Client: A tryptophan sits on one of the strands at our binding site, with acidic residues nearby. The target is a PilZ domain-containing protein from Novosphingobium, and the binder is a nanobody.

Target sequence: MNRPFLQRRSRRQPVSLAAQCRTANGLRDQGEISDITAEGCCLRVTGLFFRVGMRLVIRPQGLEGLTGIVRWVSGNCAGVEFDCPLYTPVVDHLVRLHATFTPEWRAVG

Starting nanobody: QVQLVESGGGLVQAGDSLRLSCAASGRSLFNYIIAWFRQAPGKEREFVAAINWRTGDTYYADSVRGRFTISKDNAKNTVNLRMNSLKSEDTAIYYCAALLNFGLDQYDEPKFYTYWGQGTQVTVSS

Folding the sequences together gives this model.
């Protein structure tokens, strides 16, 4: 039985945006934001272990720190919901500057 | 942040239709997946249907495909589940849930959903 899933064709230009992240207890790691919206981001790291409910400060390259909460973890990626939604034109600008090409295909999961 | 409130549940006869509604508040749903799950007594919570708010794409469990329709109303900030041709097997508490959408394929898994409504009971008698 195939799982229900979302087709990736609606996601035209994901991003590759370097970011430093810090946990509430001071642990730091370098990471990559692979997608970002006004509501949050998808964050990849290799050194930190994320748990649902963990609070983070995320400093994307070129921005001030953003605070948020880990809402889900899937593999080495975490879905982080920002405490305050970002101003939409800022998000649009970041996506434009840091977009990567993404073929339309299903995510391997 | 996001509050979800379901309504529209009730007692109906097999073959009837019901429409469930999920009213959302607190944040824009634009970048969320909204889904309906259900839980019958003694069973695990089961995926029913999902809608990607941004794209409008819809997905259904095999057990409801062709009978249930999920839709959204941007003006009212609601998600609806129209349930046709109801069967006794559809008896359950129906939950609305929201998932922060960054391209997860596993939107049929409850553990990825952050926000949940209180549930609304649907009972289908023979």
């Amino acid at each position: 039985m195939n799982r229900p899933f979302l087709q990736r064709r609606s996601r035209r230009q994901p991003v590759s945006l370097a970011a430093q992240c810090r946990t509430a207890n001071g642990l730091r790691d370098q990471g990559e934001i692979s997608d970002i919206t006004a509501e949050g981001c998808c964050l990849r790291v290799t050194g930190l272990f994320f748990r649902v409910g963990m609070r983070l400060v995320i400093r994307p390259q070129g921005l001030e720190g953003l605070t948020g909460i880990v809402r889900w973890v899937s593999g080495n990626c975490a879905g982080v919901e920002f405490d305050c939604p970002l101003y939409t034109p800022v998000v649009d600008h970041l996506v434009r500057l840091h977009a990567t090409f993404t073929p339309e295909w299903r995510a391997v999961g | 942040q996001v509050q979800l409130v379901e309504s529209g549940g009730g007692l109906v006869q097999a073959g009837d239709s019901l429409r469930l509604s999920c009213a959302a508040s607190g944040r824009s749903l634009f970048n969320y997946i909204i889904a309906w799950f259900r839980q019958a007594p003694g069973k695990e919570r089961e995926f029913v249907a999902a809608i990607n708010w941004r794209t409008g794409d819809t997905y259904y469990a095999d057990s409801v495909r062709g009978r249930f329709t999920i839709s959204k109303d941007n003006a009212k900030n609601t998600v609806n589940l129209r349930m046709n041709s109801l069967k006794s097997e559809d008896t359950a508490i129906y939950y609305c849930a929201a998932l922060l959408n960054f391209g997860l394929d596993q939107y049929d898994e409850p553990k990825f959903y952050t926000y949940w409504g209180q549930g609304t009971q649907v009972t289908v008698s023979s």

Consultant: That is the target's Trp72, numbering each chain sequentially, without an antibody scheme. All structures and binding effects here are computed, not measured. Each round is compared with the baseline, the best design so far, which changes only when I say so.

Client: The first round swaps the nanobody's Tyr32 to Arg in CDR1 and Phe102 to Ile in CDR3.

Consultant: The pair is predicted to be tolerated, with no real gain. Arg32 forms salt bridges with the target's Glu39 and Glu81, replacing tyrosine's packing and hydrogen bond. Ile102 keeps much of phenylalanine's patch, including the target's Trp72, but the pose shifts.

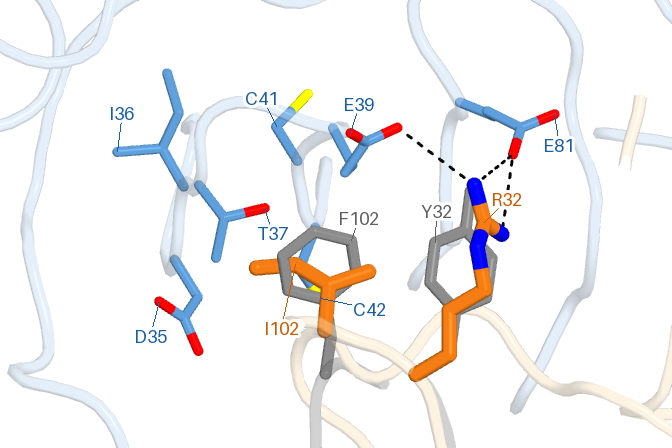
Tyr32 to Arg and Phe102 to Ile near target Glu39, Glu81 and Cys42, with old side chains gray, new ones orange and target residues blue. Only one of the repeated predictions is pictured each time, with dashes for its possible hydrogen bonds; the text follows the consensus of the predictions, so the two can differ.

Client: What about Phe30 to Ile in CDR1, with Phe102 to Ile?

Consultant: This is predicted to improve binding, and both swaps enter the baseline. Ile30 only grazes the target's Glu39. Ile102 lies against the target's Asp35, Ile36, Thr37, Cys41, Cys42 and Trp72, suggesting that a branched hydrophobe suffices there. Neither swap earns sole credit.

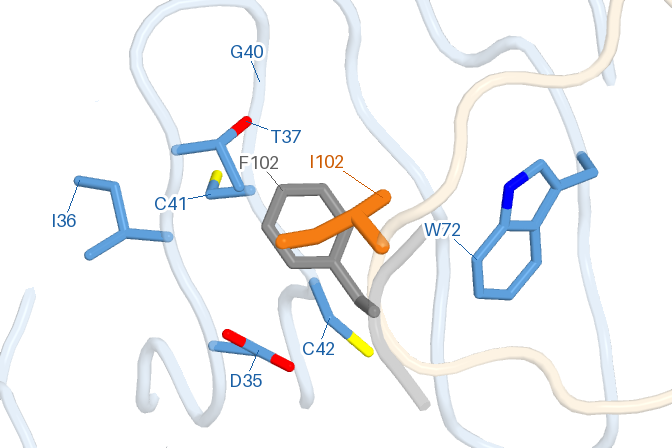
Phe102 to Ile among target Asp35, Ile36, Thr37, Cys41, Cys42 and Trp72.

Client: Leu99 to Val and Gly103 to His, both in CDR3?

Consultant: They are predicted to be severely damaging. Val99, like leucine, just brushes the target's Trp72. His103 adds contacts around the target's Asp35, but the nanobody's Leu100 loses its backbone hydrogen bond to Trp72, so the loop may sit differently.

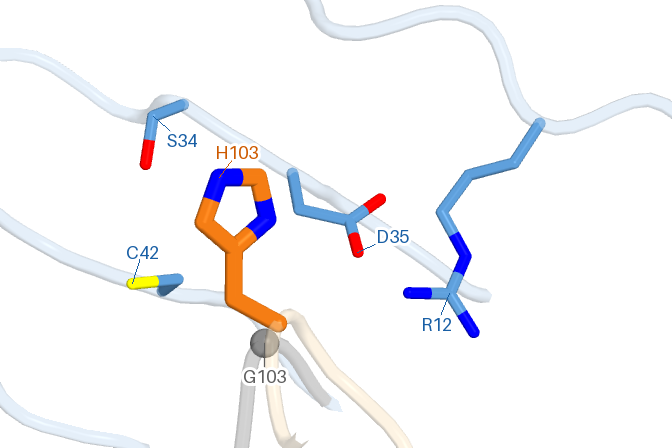
Gly103 to His beside target Ser34, Asp35 and Cys42.

Client: Asn101 to Gln and Leu104 to Val, in the same loop?

Consultant: Binding is predicted to be greatly impaired. Gln101 newly reaches the target's Arg12, and Val104 still rests on its Trp72. However, Leu100 again loses its backbone bond, which may outweigh the added contacts.

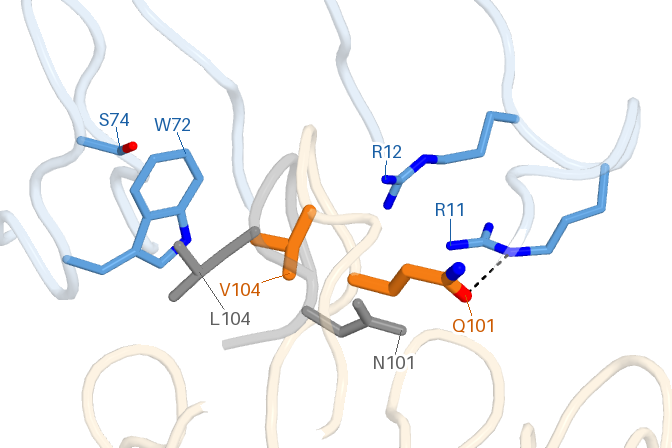
Asn101 to Gln and Leu104 to Val near target Arg12 and Trp72.

Client: Arg27 to Asn in CDR1, with Arg54 to Gln in CDR2?

Consultant: That is predicted to impair binding. Arg27 lies on the target's Glu81 and hydrogen-bonds to the backbone of its Phe82 and Asp83; asparagine seems too short for this. Gln54 gains contact with the target's Ser10 and Arg11 as the pose shifts.

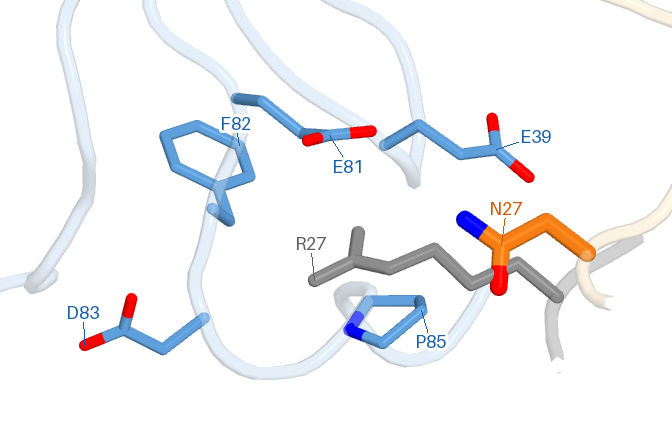
Arg27 to Asn near target Glu81, Phe82 and Asp83.

Client: Leu100 to Glu and Phe112 to Leu, in CDR3?

Consultant: The pair is predicted to be highly damaging, and no reliable pose emerges. Leu100 normally touches the target's Glu39 and Glu81, which could repel another acid, while Phe112 leans on its Trp72. Either swap could be responsible.

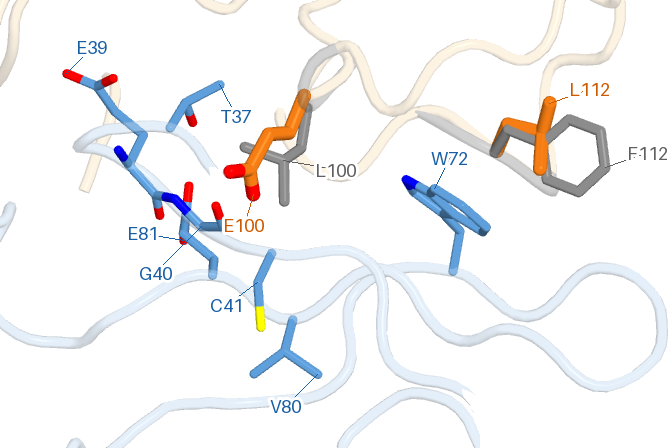
Leu100 to Glu and Phe112 to Leu, laid onto the baseline's pose near target Glu39, Trp72 and Glu81.

Client: Ile102 to Asn and Tyr115 to Pro, also in CDR3?

Consultant: These are predicted to impair binding sharply, leaving the placement uncertain. Asparagine puts a polar group where isoleucine covers the target's Cys41, Cys42 and Trp72. Proline cannot supply tyrosine's hydrogen bonds to the target's Arg71 and Glu81.

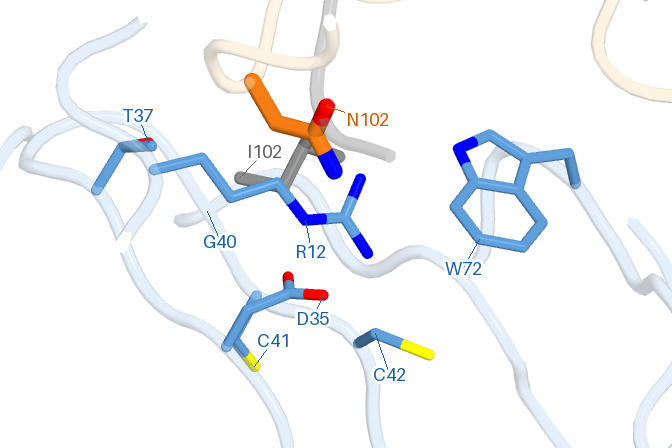
Ile102 to Asn near target Cys41, Cys42 and Trp72.

Client: Tyr32 to His, with Asp105 to Leu in CDR3?

Consultant: The predicted effect is very damaging. His32 hardly reaches the target's Glu81, losing tyrosine's hydrogen bond. Leu105 moves onto the target's Trp72, while Leu104's packing and Leu100's backbone bond there disappear, perhaps through displacement.

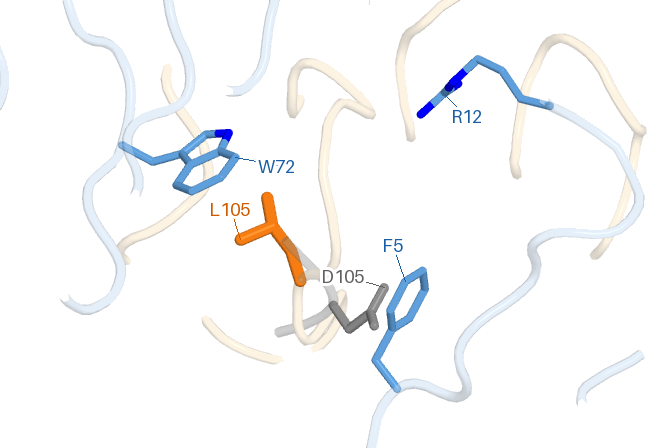
Asp105 to Leu near target Phe5, Arg12 and Trp72.

Client: Asn31 to Leu in CDR1 and Thr114 to Glu in CDR3?

Consultant: Together they are predicted to impair binding severely, with no dependable pose. Leucine's side chain cannot replace Asn31's hydrogen bond to the target's Glu39. Thr114 sits against the target's Arg71, but offering an opposite charge does not rescue the pair.

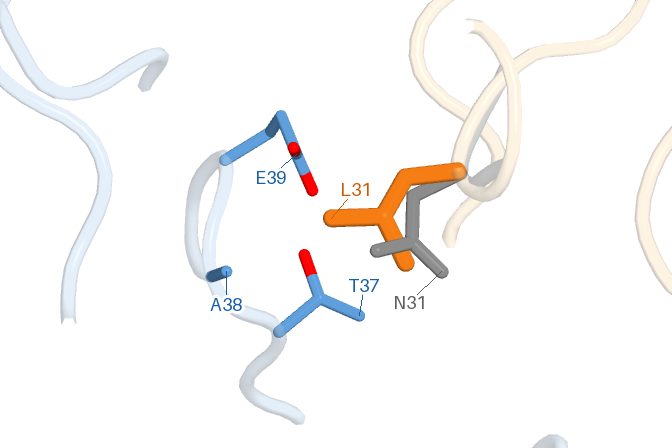
Asn31 to Leu, laid onto the baseline's pose beside target Thr37, Ala38 and Glu39.

Client: Tyr59 to Trp in CDR2, with Leu100 to Tyr?

Consultant: That is predicted to be damaging. Trp59 loses a faint contact with the target's Leu6. Tyr100 hydrogen-bonds to the target's Glu81, but in a different pose lacking the backbone bond to Trp72. The ring may not fit leucine's space.

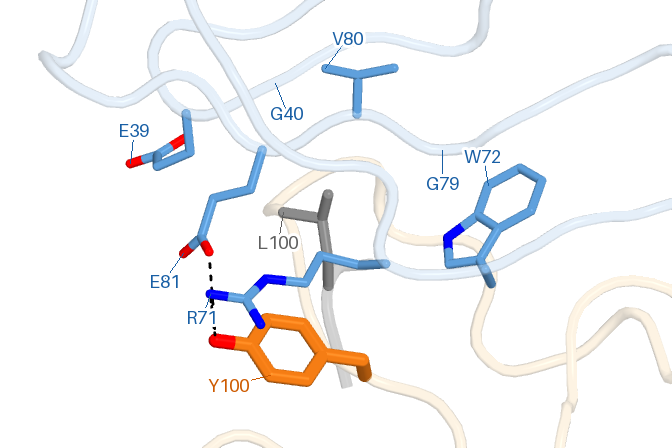
Leu100 to Tyr near target Arg71, Trp72 and Glu81.

Client: Tyr32 to Thr with Gly103 to His?

Consultant: Predicted binding is heavily impaired, and no convincing pose forms. Threonine is probably too short to span the target's Glu39 and Glu81, and histidine adds bulk near its Asp35. Their effects cannot be separated.

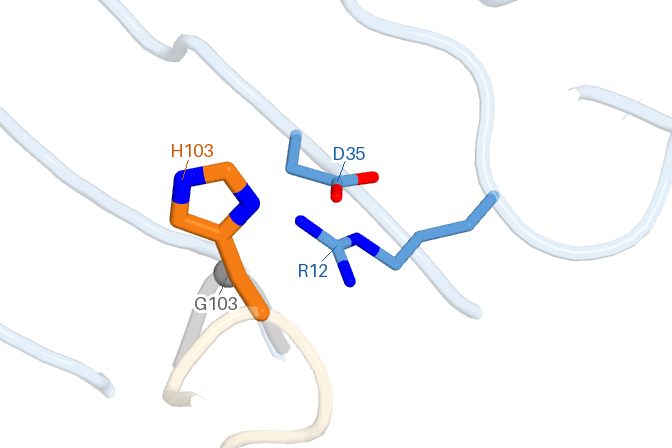
Gly103 to His, laid onto the baseline's pose near target Arg12 and Asp35.

Client: And Tyr32 to Arg alone?

Consultant: It is predicted to impair binding. Arginine makes a salt bridge with the target's Glu81 but gives up tyrosine's packing on Glu39, and the nanobody's Arg27 loses its bond to the target's Asp83. Matching charge apparently cannot replace the ring's fit.

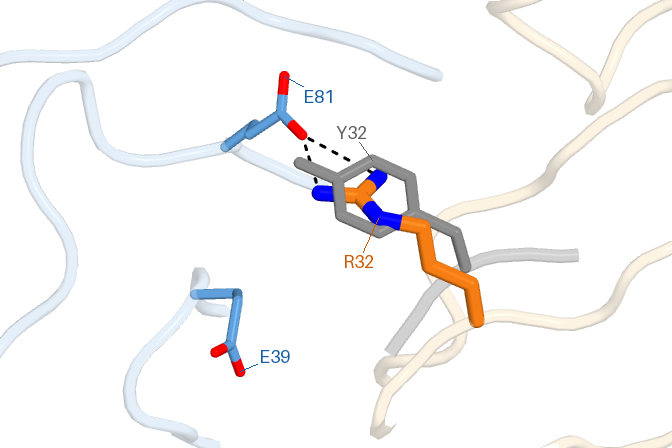
Tyr32 to Arg beside target Glu39 and Glu81.

Client: Leu99 to Trp?

Consultant: This swap is predicted to be strongly damaging. Both side chains only skim the target's Trp72, yet Leu100's backbone bond vanishes, as it does in the round with Val99. I infer that Leu99 helps shape the loop.

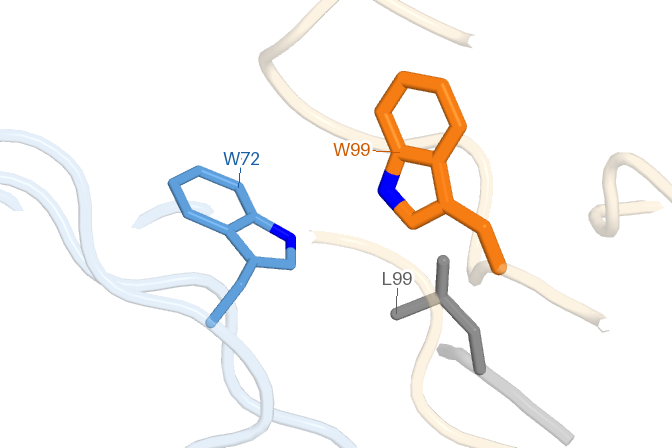
Leu99 to Trp beside target Trp72.

Client: Thr114 to Ala?

Consultant: It is predicted to be advantageous and joins the baseline. Alanine still meets the target's Arg71, while Leu100 and Ile102 gain contact with the target's Gly79 and Gly40, respectively. A smaller side chain may let CDR3 settle closer.

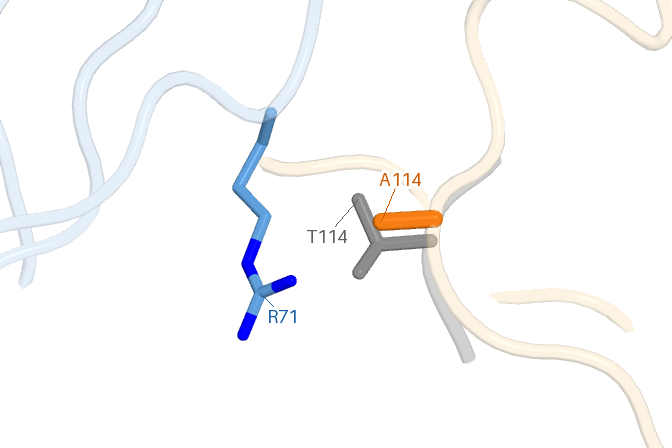
Thr114 to Ala beside target Arg71.

Client: How does Tyr32 to Arg fare on this baseline?

Consultant: Again it is predicted to be damaging. The salt bridge to the target's Glu81 forms, but Arg27 loses its bond to the target's Asp83, and Leu100 leaves the target's Glu39 and Gly79.

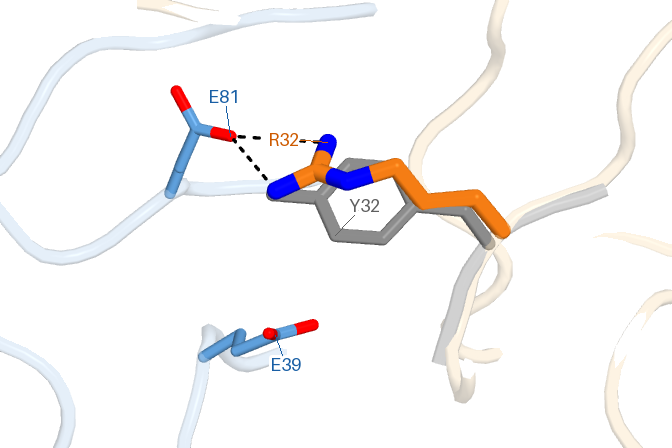
Tyr32 to Arg near target Glu39 and Glu81.

Client: Tyr32 to Arg with Ile34 to Leu, also in CDR1?

Consultant: The combination is predicted to impair binding. The nanobody's position 34 makes no lasting target contact with either side chain. Arg32 pairs with the target's Glu81, while Arg27's bond and some of Leu100's packing are again lost.

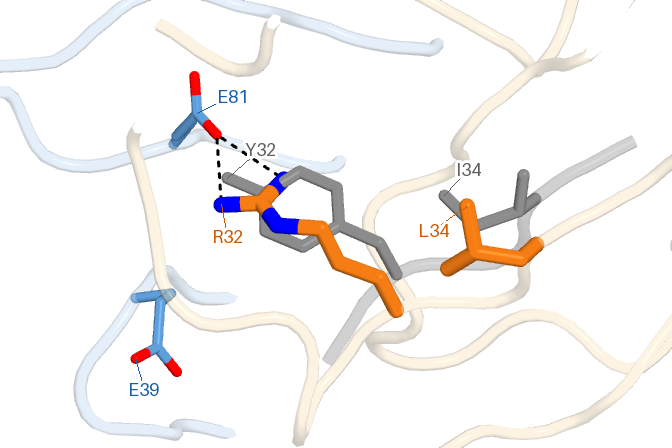
Tyr32 to Arg and Ile34 to Leu, with target Glu39 and Glu81.

Client: Asn52 to Asp in CDR2 and Tyr107 to Phe in CDR3?

Consultant: They are predicted to improve binding, and both are kept. Neither original residue holds the target steadily. Now Asp52 forms a salt bridge with the target's Arg8, Phe107 lies against its Leu6 and Arg8, and the nanobody's Asp57 hydrogen-bonds to its Ser10. An acid and a nonpolar ring plausibly suit this arginine-rich loop and its leucine, though their shares are unknown.

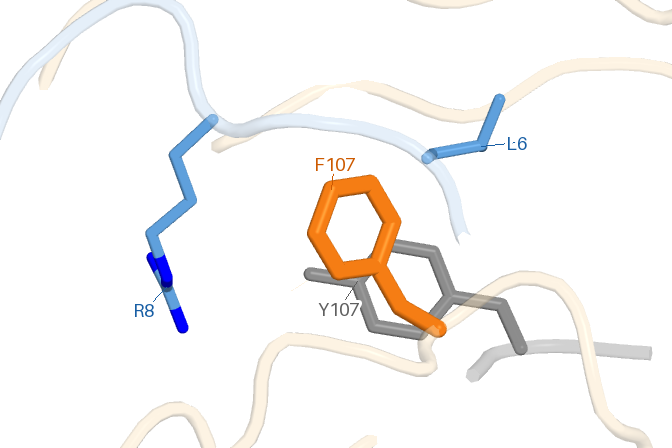
Tyr107 to Phe beside target Leu6 and Arg8.

Client: Which design is best overall?

Consultant: The one carrying Phe30 to Ile, Asn52 to Asp, Phe102 to Ile, Tyr107 to Phe and Thr114 to Ala. It is predicted to bind far better than the start, with a confidently modelled interface.

Final nanobody: QVQLVESGGGLVQAGDSLRLSCAASGRSLINYIIAWFRQAPGKEREFVAAIDWRTGDTYYADSVRGRFTISKDNAKNTVNLRMNSLKSEDTAIYYCAALLNIGLDQFDEPKFYAYWGQGTQVTVSS

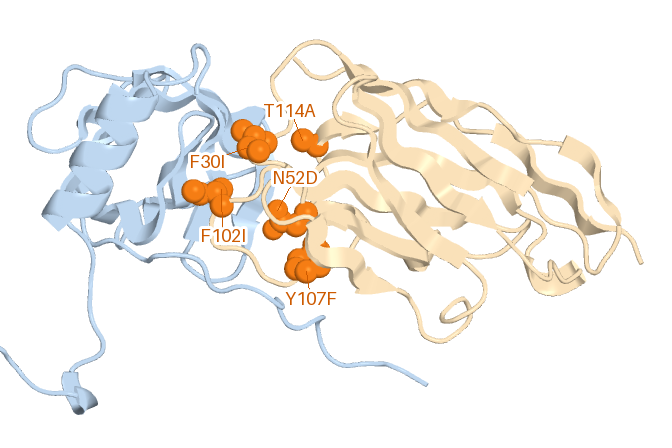
The final complex, with the target pale blue, the nanobody pale orange and side chains changed from the start as orange spheres.

Client: So what does this target want from a binder?

Consultant: Around the target's Trp72, the predictions favor a hydrophobic CDR3: Leu100 with its backbone bond intact, Leu99 beside it, Ile102 over the cysteines, and Leu104 and Phe112 against the ring. Positions 103 and 114 appear to suit small residues.

At the target's Glu39 and Glu81, they favor the hydrogen bonds of Asn31, Tyr32 and Tyr115, with the long Arg27 reaching the backbone beyond. At its N-terminal loop, they favor acidic Asp52 paired with aromatic Phe107.

They argue against arginine at 32 and tryptophan at 99 and, less certainly because those swaps come in pairs, against charge or bulk at 100 and a polar residue at 102. Above all, they disfavor new contacts that cost Leu100 its backbone bond to the target's Trp72.